# Reading a nanobody interface on an Odoribacter cupin

The target, a Cupin 2 conserved barrel domain protein from Odoribacter: MKPENIFAQIAEAGEEEQFDLLFKSPNCRIDRIVSSGHSSPKGFWYDQENDEFILLIQGEATLEFEDRKVTLKKGDYLHIPKNCKHRLDSTSIEPVCVWLCVFDIE

The starting binder, a 117-residue nanobody (VHH): QLQLVESGGGLVQAGGSMRLSCAASGSTFNDNRGWHRQAPGKQRELVAAITRSSTYDDDSVKGRFTISRDNTKNTVYLQMNSLKVEDTAVYYCARFLSMFIYAGGYWGQGTQVTVSS

Modelled complex:
Amino acid sequence: MKPENIFAQIAEAGEEEQFDLLFKSPNCRIDRIVSSGHSSPKGFWYDQENDEFILLIQGEATLEFEDRKVTLKKGDYLHIPKNCKHRLDSTSIEPVCVWLCVFDIE
Amino acid sequence: QLQLVESGGGLVQAGGSMRLSCAASGSTFNDNRGWHRQAPGKQRELVAAITRSSTYDDDSVKGRFTISRDNTKNTVYLQMNSLKVEDTAVYYCARFLSMFIYAGGYWGQGTQVTVSS
Repeated sequence: MKPENIFAQIAEAGEEEQFDLLFKSPNCRIDRIVSSGHSSPKGFWYDQENDEFILLIQGEATLEFEDRKVTLKKGDYLHIPKNCKHRLDSTSIEPVCVWLCVFDIE
Repeated sequence: QLQLVESGGGLVQAGGSMRLSCAASGSTFNDNRGWHRQAPGKQRELVAAITRSSTYDDDSVKGRFTISRDNTKNTVYLQMNSLKVEDTAVYYCARFLSMFIYAGGYWGQGTQVTVSS
């Protein structure tokens, strides 16, 4: 086994969000996501039956919840409980956002 | 692994209707889907998307296209009504994770929709 780097092989900005599966077990999935100016469309809400843990490794982003907006800076993390409506309001372009996301699966 | 299979494309007269289907097999974790289209010489654009709690349709198709899902078949549909020549494009089904809606590398092969005058 050899170490890998979360900043390796980041695609050019201006295309789709980049998704990479880092780890999967029966109860857990960990992905790296790279976003650059991407956001959820207006009025488009996401919720799911899984808990999510999101860590913003690089960049700045704003999430919207039904009652407030939350700004994340480099190093910030957040637990999004299952069934909690949220959307991605904004992501920085320079630097691009690099996320580590942990999903509780079951 | 997640596999997405599109069907339902083809040739249709302007003013007509068509339904595209996107069947998924394999992993269904966070199975949110979107429809994108790419017309000749244009950039790919998100046309419609569906999550457990929301649907989205782009202003260019609002009132004419409806996205829906049948969870018993793991299938997402795009009902296209009042088709215009401008709707001619390759339509791609895509999967996205959580709030990250612009799918990266999780799409089908595409299905051609051609609207004749």

The target site combines strand residues, including Phe19, Ile33, Leu88, Trp99 and Phe103, with loops that carry the acidic run Glu15 to Glu17 and the rings of Pro41, Phe44 and Tyr46. The nanobody meets it mainly through its variable loops, the CDRs. Numbering is sequential along each chain and follows no antibody scheme.

All structures and binding outcomes here are computed predictions, not measurements. Each mutant is made from, and compared with, the best design so far, called the incumbent. Edits are always to the binder.

## 1. Phe100 to Lys

Q: Judge the Phe100 to Lys mutant: does predicted binding drop?

A: Yes, it drops, and the starting design remains the incumbent. In CDR3, Phe100 rests against target Glu17, Phe19, Ile33, Leu88, Trp99 and Cys101. Lysine keeps only Glu17 and Phe19 of these, adding a backbone hydrogen bond to target Tyr46. A charged chain probably suits this largely hydrophobic pocket less well than a ring.

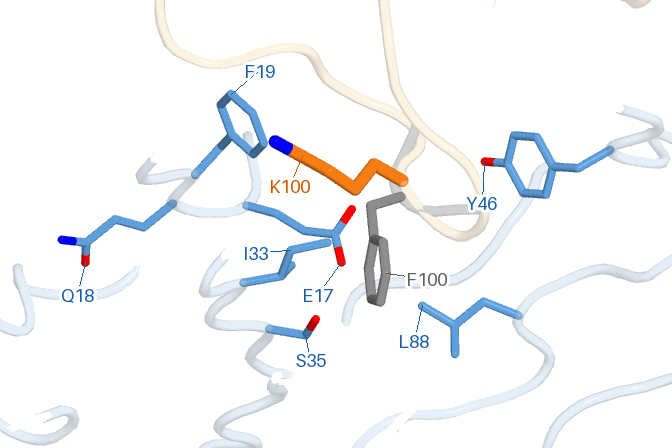
Phe100 to Lys, with the old side chain gray, the new one orange, and target residues including Phe19, Ile33 and Leu88 blue. The close-ups each come from a single predicted structure, whose polar contacts are dashed; the text goes by what most predictions agree on, which may be fewer bonds.

## 2. Ser98 to Val

Q: True or false: Ser98 to Val makes the nanobody a weaker binder in the model?

A: True, it is predicted to be weaker, so serine stays. This CDR3 residue hydrogen-bonds to target Glu52 and, through its backbone, to Tyr46. Valine loses those bonds, keeps target Phe103 and reaches Ile33. A branched, nonpolar group may sit poorly beside the acidic Glu52.

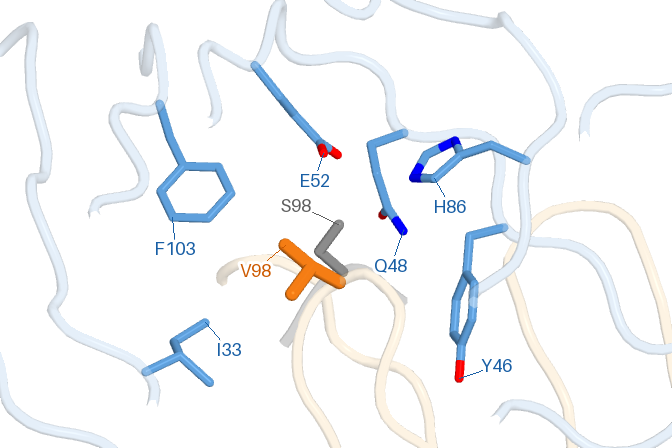
Ser98 to Val, with target Ile33, Tyr46, Glu52 and Phe103.

## 3. Tyr102 to Gly

Q: How does Tyr102 to Gly alter the interaction with the target?

A: It leaves the predicted interaction about the same, and the incumbent stands. Tyr102 in CDR3 lies against target Glu17 and His38 and bonds to Glu17 through its backbone. Glycine only grazes target Glu16 and Phe19. New hydrogen bonds, from binder His36 to target Glu16 and from the binder's Gly104 backbone to target Arg29, may offset the loss.

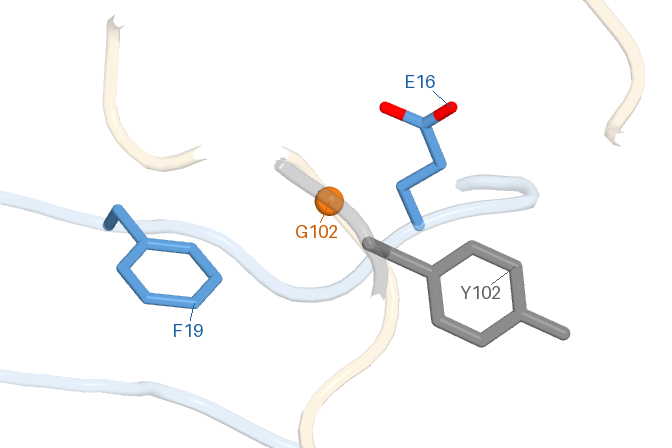
Tyr102 to Gly near target Glu16 and Phe19, with the old binder overlaid on the new pose.

## 4. Ala103 to Lys

Q: Is the interaction likely to be reinforced by Ala103 to Lys?

A: No, it is predicted to be undermined, and alanine stays. Either residue at this CDR3 position merely brushes target Glu16, Glu17 and Phe19, so lysine finds no salt bridge despite the nearby acids. The cost may be indirect: binder Arg52 loses its salt bridge to target Glu49, and binder Ile101 leaves target Phe44.

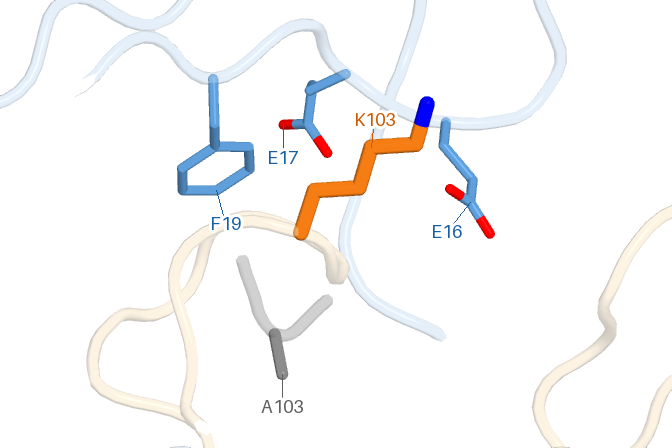
Ala103 to Lys near target Glu16, Glu17 and Phe19, with the old binder overlaid on the new pose.

## 5. Tyr56 to Ser

Q: Judge the Tyr56 to Ser mutant: does modelled binding drop?

A: Yes, it drops, and the edit is set aside. In CDR2, Tyr56 lies against target Pro41 and Phe44. Serine still meets Phe44 and hydrogen-bonds to the backbone of target Gly43, but loses Pro41. The new bond apparently cannot replace a broad aromatic surface.

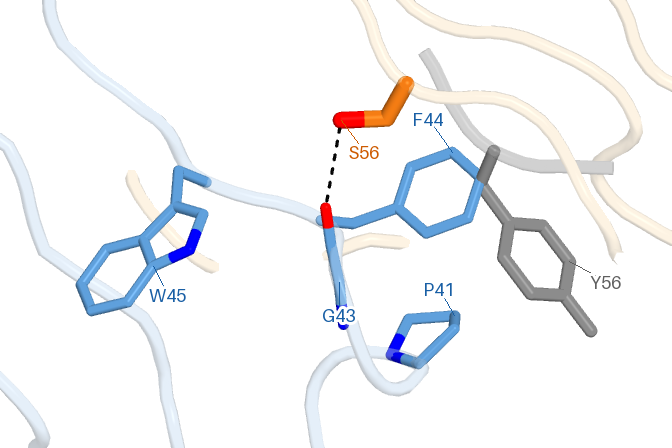
Tyr56 to Ser, with target Pro41, Gly43 and Phe44.

## 6. Thr55 to Met

Q: True or false: Thr55 to Met weakens predicted binding?

A: False, the mutant is predicted to bind more strongly and becomes the incumbent. Both side chains at this CDR2 position only skim target Phe44, so local contacts do not explain the gain. Elsewhere, binder Phe96 and Leu97 pick up contacts with target Tyr46, and binder Gln43 bonds to the backbone of target Glu15, suggesting a shift in fit.

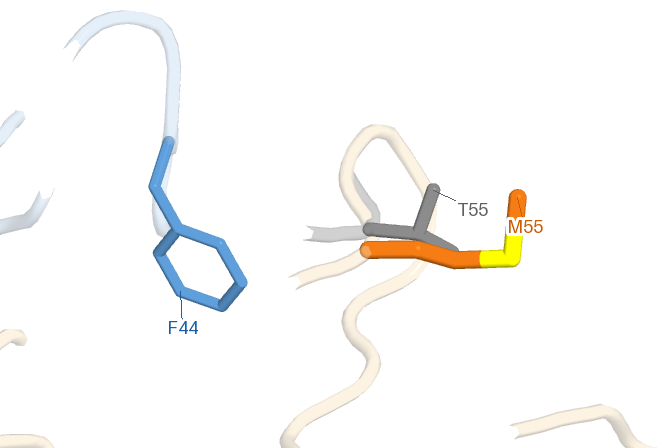
Thr55 to Met, with target Phe44.

## 7. Phe100 to Trp

Q: How does Phe100 to Trp change the interaction between binder and target?

A: The computed interaction is essentially unaltered, so phenylalanine stays. Tryptophan retains target Glu17, Ile33, Trp99 and Cys101, though not Leu88. The pocket seems to accept a larger aromatic ring without rewarding it.

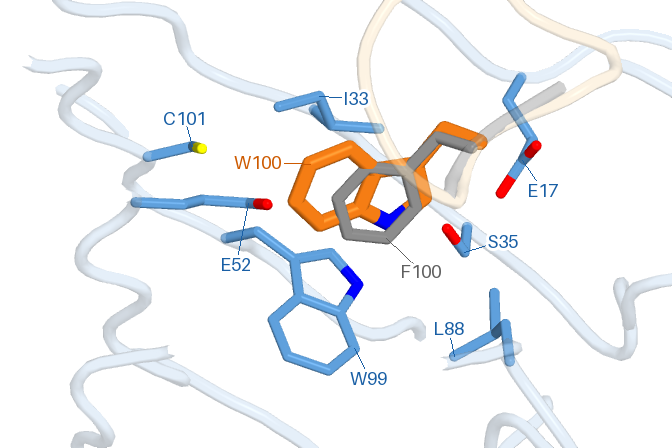
Phe100 to Trp, with target Ile33, Leu88, Trp99 and Cys101.

## 8. Ala49 to Ile

Q: Is Ala49 to Ile likely to reinforce the interaction?

A: No, the model has it severely undermined, and alanine is kept. Both residues touch target Phe44 from CDR2. With isoleucine, binder Arg44 and Arg52 lose their packing against target Glu16 and Asp47, respectively, although other contacts form. Extra bulk beside Phe44 may disturb how the binder sits.

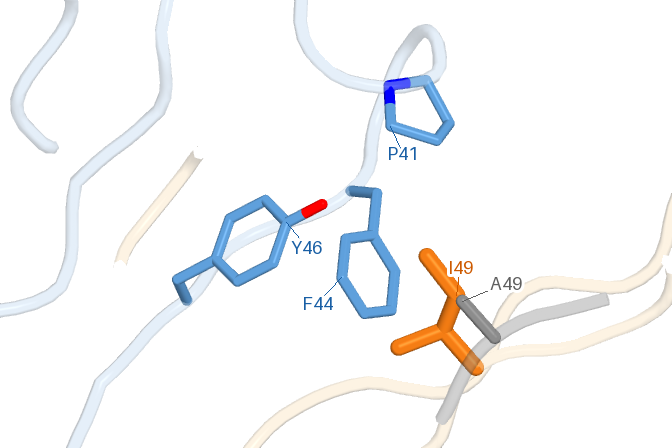
Ala49 to Ile, with target Pro41, Phe44 and Tyr46.

## 9. Ile101 to Tyr

Q: Judge the Ile101 to Tyr mutant: is binding expected to drop?

A: Yes, predicted binding drops sharply, and the incumbent holds. Ile101 in CDR3 nestles against target Pro41 and Phe44, the patch that binder Tyr56 also covers. Tyrosine leaves it and makes only glancing contact with target Glu17, Ser39 and Tyr46. Its long ring probably cannot fit where the compact isoleucine does.

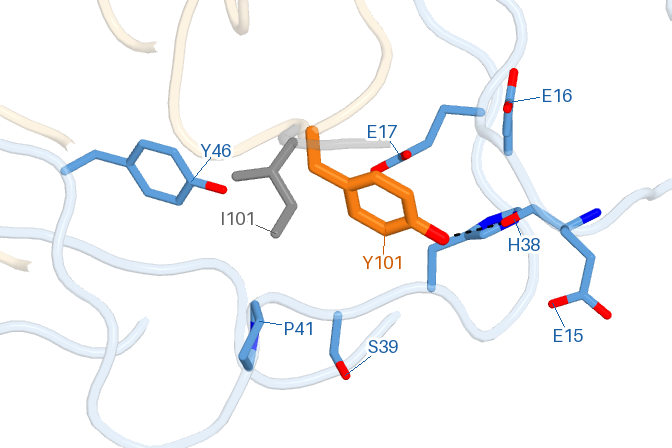
Ile101 to Tyr, with target Glu17, Ser39, Pro41 and Tyr46.

## 10. Ser98 to Ile

Q: True or false: Ser98 to Ile gives a weaker binder in the model?

A: True, it is predicted to be much weaker, so Ser98 remains. In this incumbent, serine touches target Phe103 and bonds through its backbone to Tyr46. Isoleucine keeps Phe103, loses that bond and presses against target Glu52. As with valine, branched hydrophobic bulk seems ill suited to this partly polar spot.

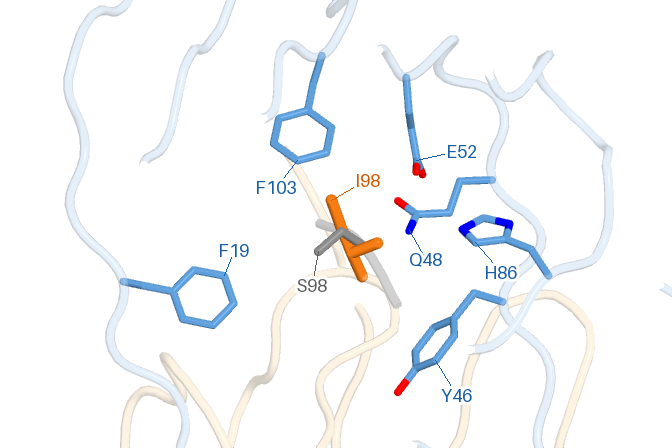
Ser98 to Ile, with target Tyr46, Glu52 and Phe103.

## 11. Asn30 to Ser

Q: What does Asn30 to Ser do to the interaction?

A: The predicted interaction is enhanced, and Ser30 joins Met55 in the incumbent. Neither residue at this CDR1 position holds a lasting target contact in this comparison. Binder Gln43 loses its bond to target Glu15, so the contacts leave the improvement unexplained.

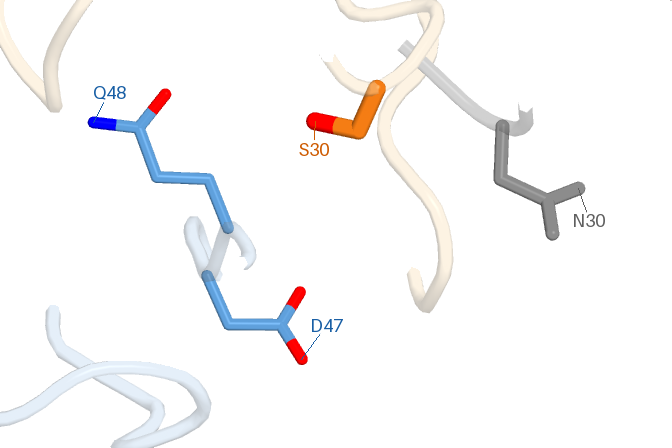
Asn30 to Ser, with target Asp47 and Gln48.

## 12. Tyr102 to Leu

Q: Is the interaction likely to be reinforced by Tyr102 to Leu?

A: No, it is predicted to be greatly undermined, and tyrosine stays. Tyr102 here lies against target Glu16, Glu17 and His38, with hydrogen bonds to Glu17 and the Ser39 backbone. Leucine trades these for target Phe19, while binder Leu97 and Ser98 lose their backbone bonds to target Tyr46. Since glycine is tolerated in an earlier incumbent, this wider disturbance of CDR3 may matter more than the missing ring.

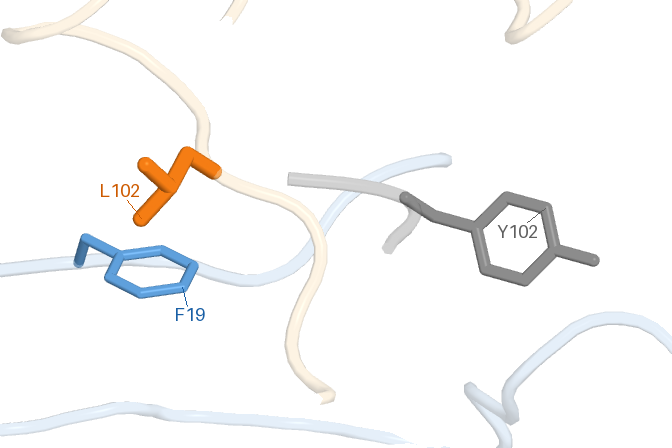
Tyr102 to Leu near target Phe19, with the old binder overlaid on the new pose.

## 13. Tyr56 to Thr

Q: Judge the Tyr56 to Thr mutant: does computed binding fall?

A: Yes, it falls, and the incumbent is unchanged. Threonine touches target Pro41 and Phe44 as tyrosine does, though binder Tyr106 loses contact with target Arg29. Together with the serine mutant, this suggests that a small side chain can reach the patch but covers it less well than a ring.

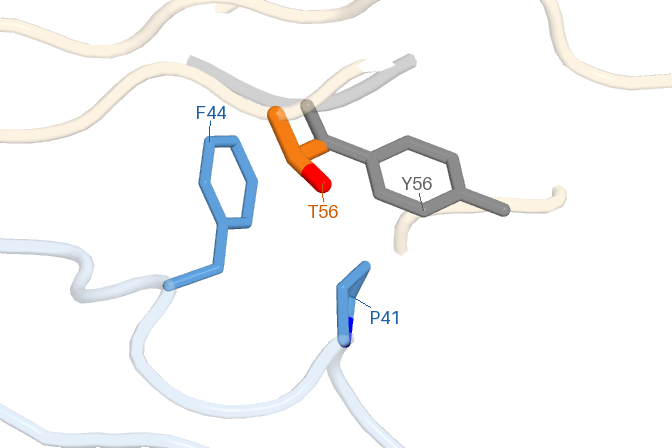
Tyr56 to Thr, with target Pro41 and Phe44.

## 14. Tyr102 to Phe

Q: True or false: Tyr102 to Phe weakens modelled binding?

A: True, it weakens, and the edit is not kept. Phenylalanine preserves contact with target Glu16 and His38, but loses the bond to the Ser39 backbone and part of the hold on Glu17. When a ring occupies this position, its hydroxyl probably helps to seat it.

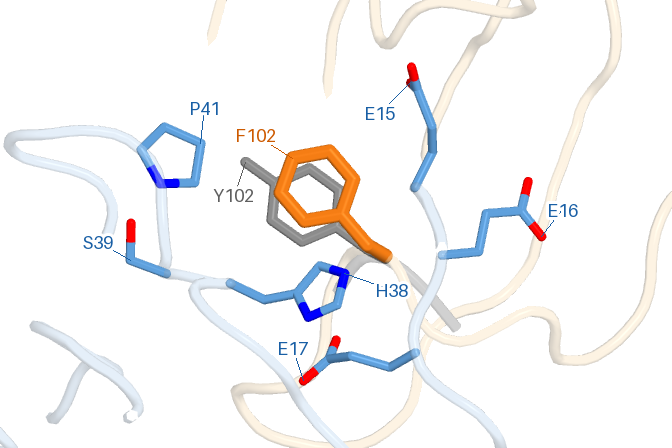
Tyr102 to Phe, with target Glu16, Glu17, His38 and Ser39.

## 15. Phe100 to Ile

Q: How does Phe100 to Ile alter the interaction?

A: The predicted interaction is greatly diminished, so Phe100 stays. Isoleucine reaches target Glu17, Ile33 and Leu88 but no longer Trp99 or Cys101. Its backbone bonds to target Tyr46, while those of binder Leu97 and Ser98 let go. With lysine also worse and tryptophan tolerated, the pocket appears to need aromatic size and shape as well as hydrophobicity.

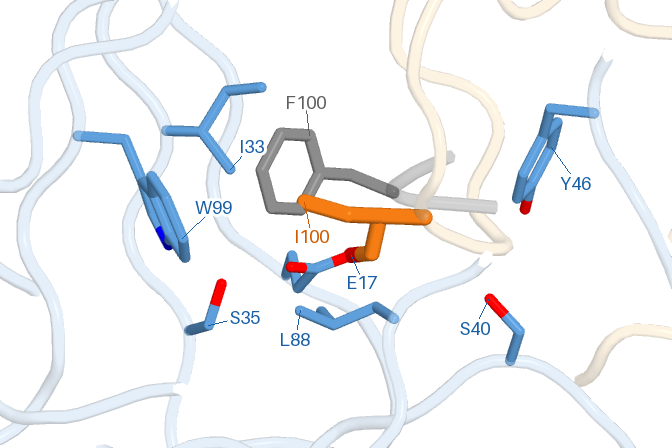
Phe100 to Ile, with target Ile33, Tyr46, Leu88 and Trp99.

## 16. Phe29 to Ser

Q: Is Phe29 to Ser likely to reinforce the interaction?

A: No, predicted binding suffers badly, and phenylalanine is retained. In the incumbent, Phe29 of CDR1 only brushes target Asn50. Serine has no stable contact, and binder Leu97 loses target Phe19. These changes hardly explain so large an effect; the ring may help CDR1 hold its shape.

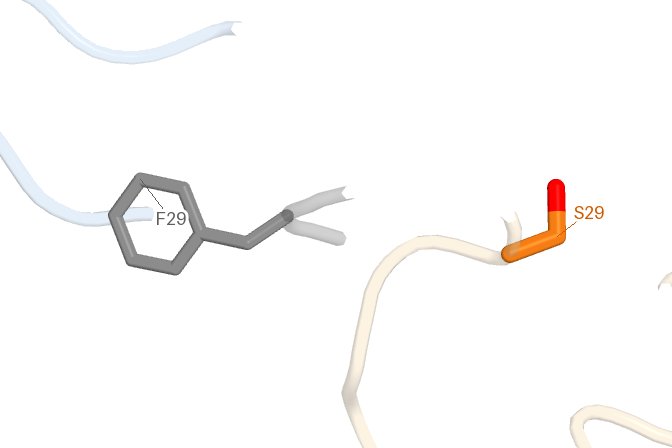
Phe29 to Ser, with the old binder overlaid on the new pose and no target residue near enough to draw.

## 17. Asn32 to Ile

Q: Judge the Asn32 to Ile mutant: does predicted binding drop?

A: Yes, it drops steeply, and asparagine stays. Asn32 in CDR1 sits against target Tyr46. Isoleucine keeps that contact and adds target Gln48, but Tyr46 loses its packing with binder Thr51 and its bonds to the backbones of binder Leu97 and Ser98. A branched, nonpolar residue seems to upset this network.

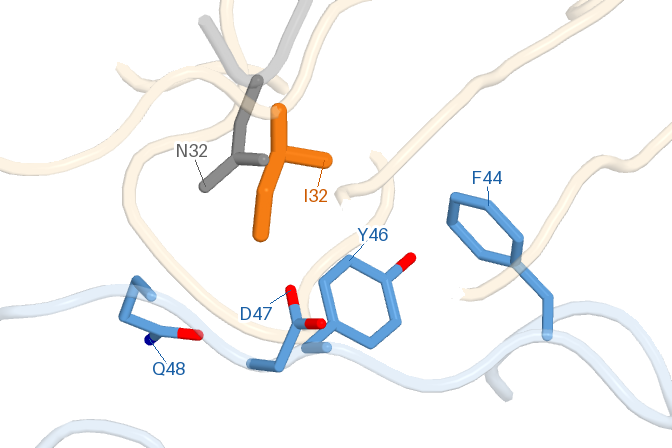
Asn32 to Ile, with target Phe44, Tyr46, Asp47 and Gln48.

## 18. Gly104 to Ala

Q: True or false: Gly104 to Ala makes the nanobody a weaker binder in the model?

A: False, it is predicted to be stronger and becomes the incumbent. Both residues at this CDR3 position scarcely reach target Phe19. The backbones of binder Phe96 and Ile101 gain hydrogen bonds to target Tyr46 and Glu17, respectively, although binder Phe100 loses target Cys101. Alanine allows fewer backbone conformations than glycine and may steady the loop.

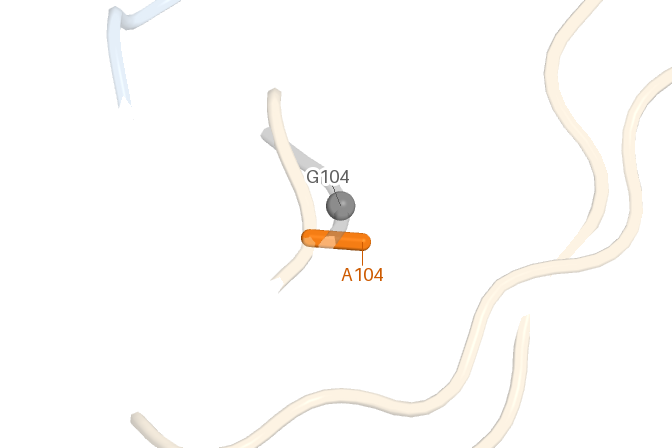
Gly104 to Ala, with no target residue near enough to draw.

## The resulting design and what the target wants

The best design overall carries Asn30 to Ser, Thr55 to Met and Gly104 to Ala. It is predicted to bind far better than the start, and its interface is modelled with confidence.

Its sequence: QLQLVESGGGLVQAGGSMRLSCAASGSTFSDNRGWHRQAPGKQRELVAAITRSSMYDDDSVKGRFTISRDNTKNTVYLQMNSLKVEDTAVYYCARFLSMFIYAAGYWGQGTQVTVSS

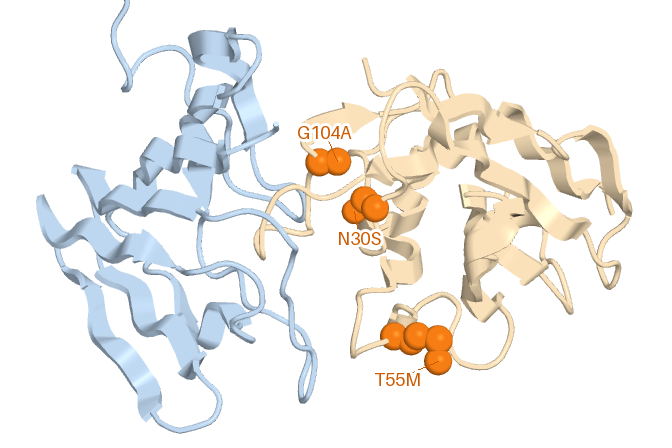
The final complex, with the target pale blue, the binder pale orange and the side chains that differ from the start as orange spheres.

The predictions favor an aromatic residue, phenylalanine or tryptophan, at binder position 100, facing target Ile33 and Trp99. On the target's Pro41 and Phe44 patch, they favor the binder's broad Tyr56, compact Ile101 and small Ala49. Near target Tyr46, they prefer the small, polar binder residues Asn32 and Ser98. At binder position 102, tyrosine does better than phenylalanine or leucine, though glycine is tolerated. Binder Met99, against target Leu63 and Leu88, and binder Arg52, paired with target Asp47 and Glu49, also carry the modelled interface, but no mutant tests them.

The favored edits, Ser30, Met55 and Ala104, all lie where the binder hardly meets the target, yet such positions are not automatically safe, as Phe29 to Ser shows. The predictions argue for keeping the central contacts and for avoiding lysine at binder positions 100 and 103, tyrosine at 101, small polar residues at 56, and branched hydrophobic side chains at 32, 49, 98, 100 and 102.